# Reading a nanobody interface, side chain by side chain

Our target is a proteasome protein from Candidatus Thermoplasmatota, possibly a single domain of it: MRVARGLIRLAMEIARNAHPREFLGFLREKDGVVKEIQIIPGTVTTGSSAFFRSIMKPIDFHIVGSIHSHPSGSVEPSPEDLITFSRTGKLHIIVAYPYCEDCWAAYDREGRPVQVELVD

Our starting binder is this nanobody: QVQLQESGGGLVQPGGSLRLSCSASGSISSIYIAGWYRQALGKQRELVANIFRRGTTYYIDSVKGRFTISRDNAKNMVYLQMNSLKPEDTAVYFCNARVISSGYSGNSGYYWGQGTQVTVSS

We number each chain sequentially, without an antibody scheme. The site spans the target's loop from S72 to E76, a stretch from Y97 to Y107, and P113 to Q115. Initially, the binder's CDR2 lies against the first loop and the region around acidic E101 and D102, while CDR3 reaches V75, E76, Y107, P113 and Q115. All structures and binding effects here are computed estimates that only experiments could confirm.

## Trial 1: I33->V/R54->N/S105->Y

With these changes, computed binding goes down. Originally, binder I33 rests on target V75, binder R54 forms salt bridges with target E101 and D102, and binder S105 grazes the target around Q115. The variant has no reliable pose, so we cannot tell which change matters. We keep the starting design.

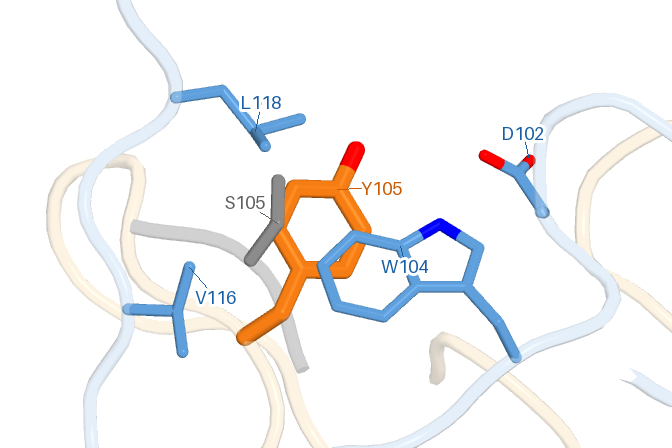
Binder S105->Y near target D102, W104, V116 and L118, with the old side chain gray, the new one orange and the target's residues blue. Only one of the repeated predictions is pictured each time, with dashes for its possible hydrogen bonds; the text counts only contacts that most of the models share.

## Trial 2: S108->M

This change is predicted to destabilize the complex greatly. The small CDR3 serine sits against target Q115, and methionine is longer and more hydrophobic. No dependable placement emerges, so contacts cannot explain the loss. The starting design remains the running best.

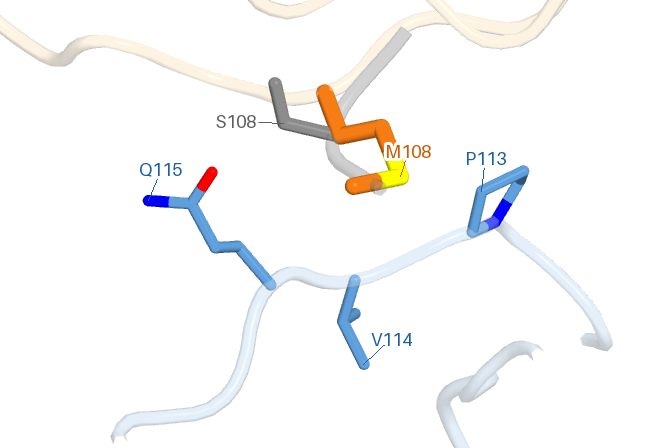
Binder S108->M beside target P113, V114 and Q115.

## Trial 3: R98->Y/V99->I/S108->M

The modelled interface improves, and we carry all three changes forward. Binder Y98 keeps the arginine's contact with target V75 and its hydrogen bond to target Y107, and now also packs against Y107 and P113. Binder M108 touches target P113 as well as Q115, while position 99 has no steady contact before or after. Binder I100 and the G106 backbone also engage target Q115.

Notice that the same methionine fared badly alone. Its effect evidently depends on its companions, perhaps because it shares the P113 surface well with an aromatic ring.

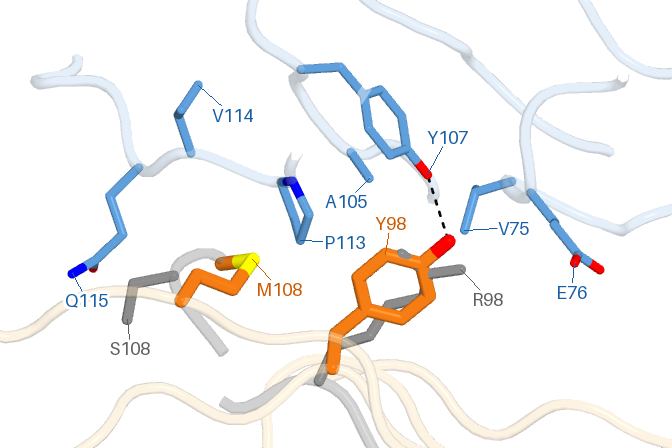
Binder R98->Y/S108->M among target V75, E76, A105, Y107, P113, V114 and Q115.

## Trial 4: Y98->H

Here the modelled interaction gets weaker. Histidine still touches target Y107 and gains a hydrogen bond to E76, but gives up the bond to Y107 and the packing on V75 and P113. Binder Y32 also loses its hydrogen bond to the target's W104 backbone. The new polar contact and some gains in CDR2 apparently fail to compensate, so tyrosine stays.

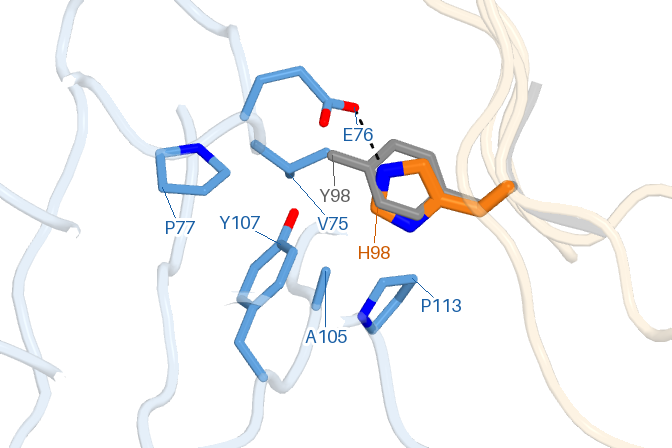
Binder Y98->H with target V75, E76, Y107 and P113 among its surroundings.

## Trial 5: Y32->R/Y58->A/Y98->N

Predicted binding is essentially unchanged. In CDR1, R32 preserves the bond to the target's W104 backbone. Binder A58 loses the tyrosine's hold on target S72 and G73, and N98 only brushes target P113. Binder F52 and M108 gain contacts with target D102 and V114, respectively, but the contacts do not really explain why so much lost packing costs so little. We retain the running best.

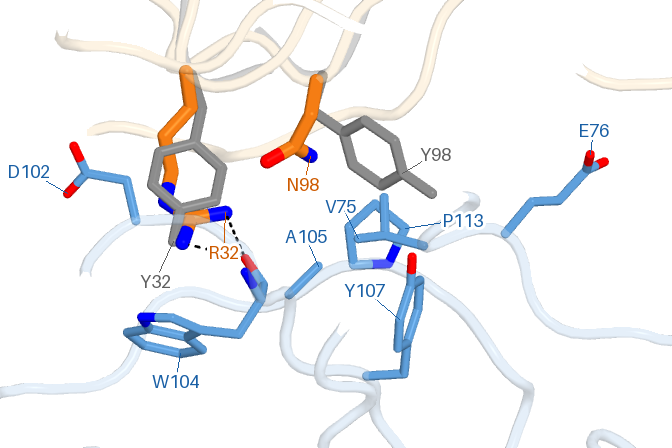
Binder Y32->R/Y98->N near target V75, D102, W104, Y107 and P113.

## Trial 6: N50->D

Computed binding goes down sharply, and we keep asparagine. This CDR2 residue hydrogen-bonds to the backbone of target G73. Aspartate has nearly the same shape, but carries a charge and cannot donate a side-chain hydrogen bond. That is a plausible cause, though the variant gives no trustworthy pose to check.

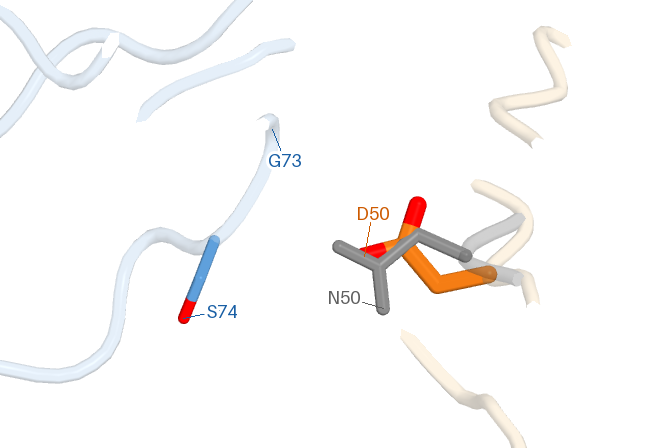
Binder N50->D, laid onto the earlier design's pose, beside target G73 and S74.

## Trial 7: Y110->W

The modelled interface deteriorates severely. Binder Y110, in CDR3, hydrogen-bonds to target E76 and packs against E76 and P113. Tryptophan may be too bulky here, although without a settled pose that remains an inference. The running best stands.

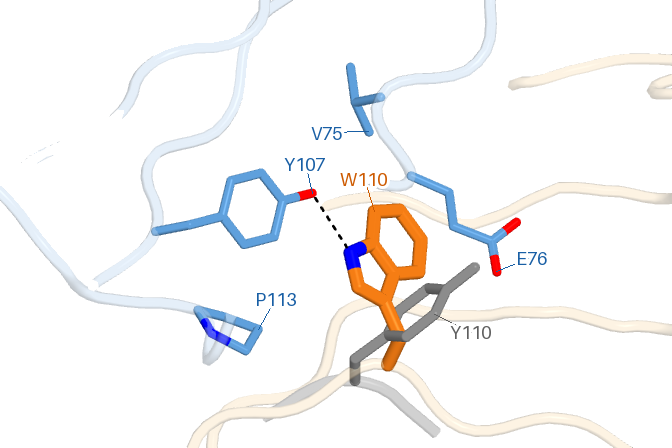
Binder Y110->W near target V75, E76, Y107 and P113.

## Trial 8: R54->H/T56->F/Y98->N

Predicted binding is greatly reduced, and none of these changes is kept. They replace the binder arginine paired with target E101 and D102, the threonine resting on target P98 and C100, and the tyrosine against target Y107. No convincing pose remains. Since N98 was tolerated in another combination, suspicion falls on CDR2, but we cannot separate the effects.

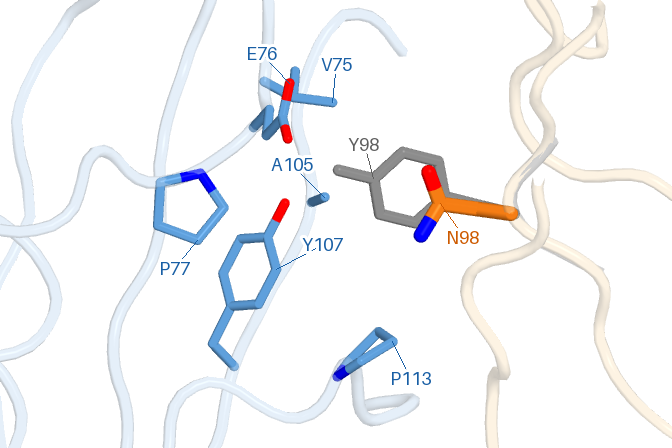
Binder Y98->N, overlaid on the earlier design's pose, near target V75, E76, Y107 and P113.

## Trial 9: Y98->R

Restoring arginine makes the modelled interaction much weaker, with no reliable pose. The tyrosine's packing on target V75, Y107 and P113 therefore looks valuable in this background, and we keep it. As in trial 2, binder R98 is paired with M108, which suggests that these two suit each other poorly.

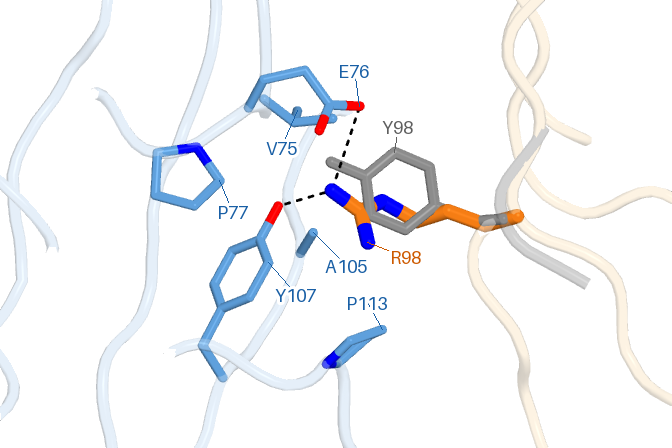
Binder Y98->R facing target V75, E76, P77, A105, Y107 and P113.

## Trial 10: Y58->W

Tryptophan is predicted to stabilize the complex and joins the running best. This CDR2 position still packs on target S72, G73 and Y97, but its hydrogen bond to the S72 backbone disappears. In the binder's framework, Y37 loses a bond to target S74 and L47 loses contact with G73. No added contact explains the gain; perhaps the broader ring simply covers the same surface better.

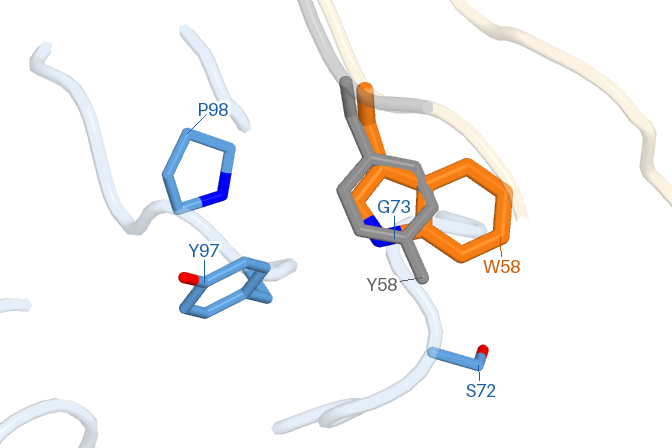
Binder Y58->W against target S72, G73, Y97 and P98.

## Trial 11: T56->L

Computed binding falls steeply, so threonine stays. It sits against target P98 and C100, a nonpolar surface that might seem to invite leucine. Yet no credible pose survives, just as when phenylalanine occupied this position in trial 8. We can infer that space here may be tight.

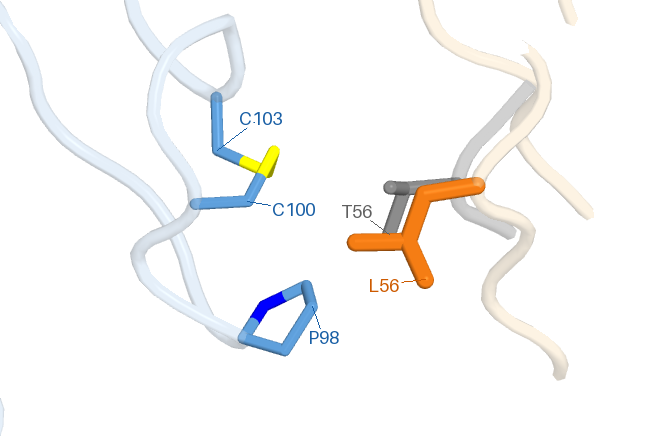
Binder T56->L next to target P98, C100 and C103.

## Trial 12: W58->Y/Y98->R/M108->S

With these reversions, predicted binding is reduced and the running best holds. Binder Y58 touches target G73, Y97 and P98, but no longer S72. Binder R98 keeps the hydrogen bond to target Y107 without packing against it, and S108 leaves target Q115, barely reaching P113. Thinner packing plausibly contributes, though other contacts shift too. Arginine does give a defined pose here, with serine at 108.

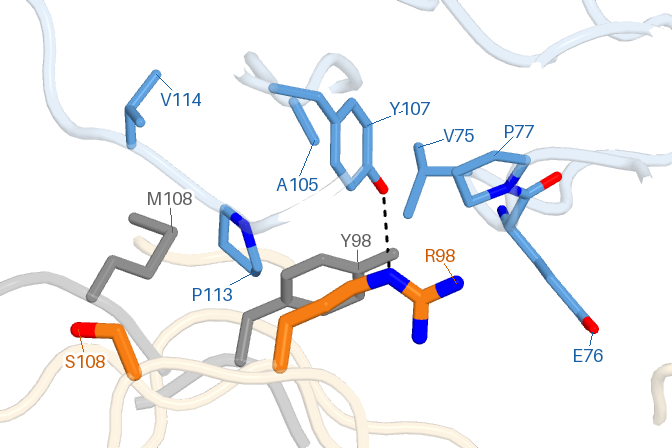
Binder Y98->R/M108->S near target V75, E76, Y107, P113 and V114.

## Trial 13: Y110->L

The modelled interaction gets stronger, and leucine is carried forward. It gives up the hydrogen bond to target E76 and only skims E76 and P113. Elsewhere, binder Y32 gains a bond to the target's D102 backbone. Taken with the tryptophan result, this suggests that less bulk at 110 lets the rest of the binder settle better.

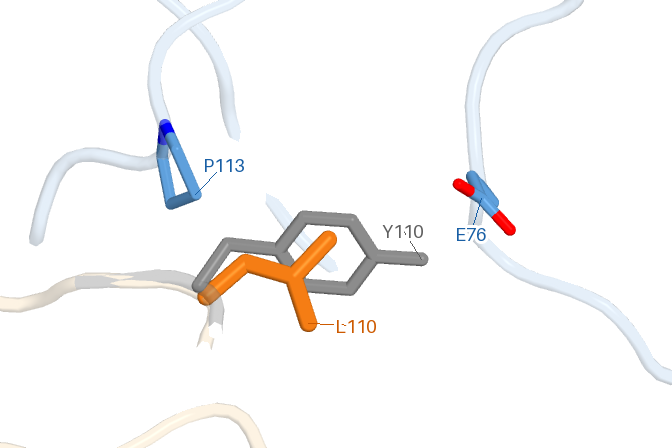
Binder Y110->L beside target E76 and P113.

## Trial 14: F52->Y/Y98->D/G106->S

This combination is predicted to destabilize the complex severely, and we set it aside. Binder F52 packs on target C103, Y98 covers the patch around target Y107, and the G106 backbone bonds to target Q115. An added hydroxyl, a negative charge near target E76 or lost glycine flexibility could each be costly. Without a reliable pose, we cannot choose among them.

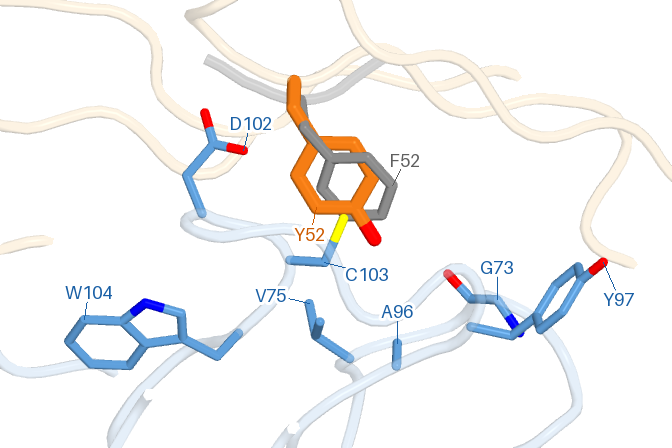
Binder F52->Y, superimposed on the earlier design's pose, near target V75, Y97, D102, C103 and W104.

## Trial 15: R54->G/S102->E/N107->D

Computed binding goes up, and we keep all three changes. Binder G54 surrenders the salt bridges to target E101 and D102 but retains a backbone hydrogen bond to D102. In CDR3, E102 has no steady target contact, like the serine before it, and D107 lightly touches target Q115. The contacts do not explain the gain, but the salt bridges are dispensable in this combination.

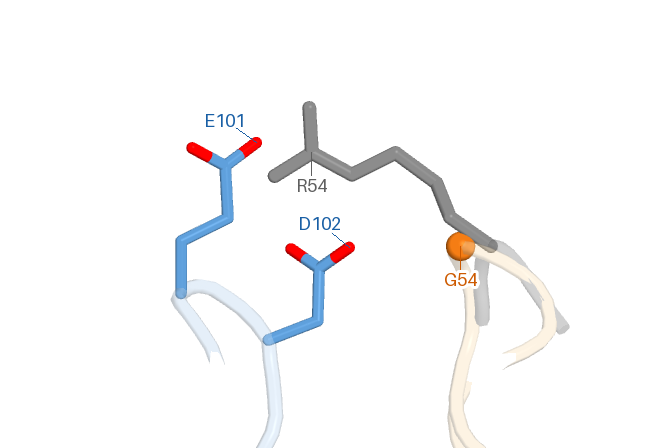
Binder R54->G beside target E101 and D102.

## What this target wants

The design from trial 15 is the overall best, with a confidently modelled interface and predicted binding greatly improved over the start: QVQLQESGGGLVQPGGSLRLSCSASGSISSIYIAGWYRQALGKQRELVANIFRGGTTWYIDSVKGRFTISRDNAKNMVYLQMNSLKPEDTAVYFCNAYIISEGYSGDMGLYWGQGTQVTVSS

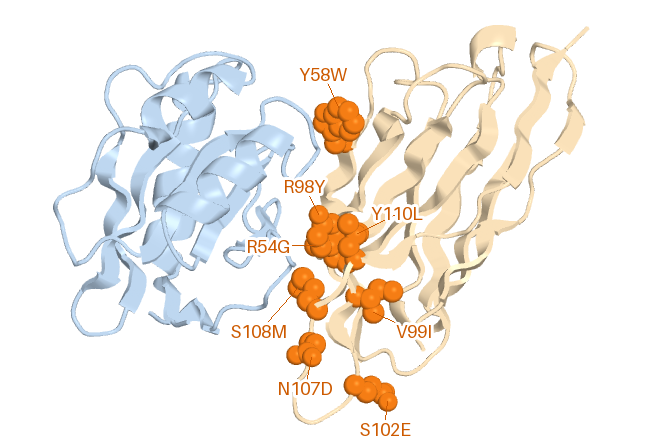
The whole final complex, with the target pale blue, the binder pale orange and side chains that differ from the start shown as orange spheres.

The predictions favor aromatic and hydrophobic packing in two places. Binder W58 covers target S72, G73 and Y97. Binder Y98 lies against target V75, Y107 and P113, with M108 alongside on P113 and Q115. Treat 98 and 108 as a pair, remembering that one combination tolerates losing both aromatic rings.

Around these patches, the predictions favor a neutral amide at binder 50 for the target's G73 backbone, a compact threonine at 56 against target P98 and C100, and leucine over an aromatic ring at 110. Binder 54 can be glycine, meeting target D102 through its backbone. The final model also uses binder Y32, I33, Y37, L47, F52, R53, I100 and G106, though no trial tests them individually.

The changes to avoid, by these predictions, are aspartate at binder 50, larger side chains at 56, tryptophan at 110, histidine at 98, and arginine at 98 alongside M108. Favor fit over the mere presence of a hydrogen bond or salt bridge, since several predicted gains come while giving one up.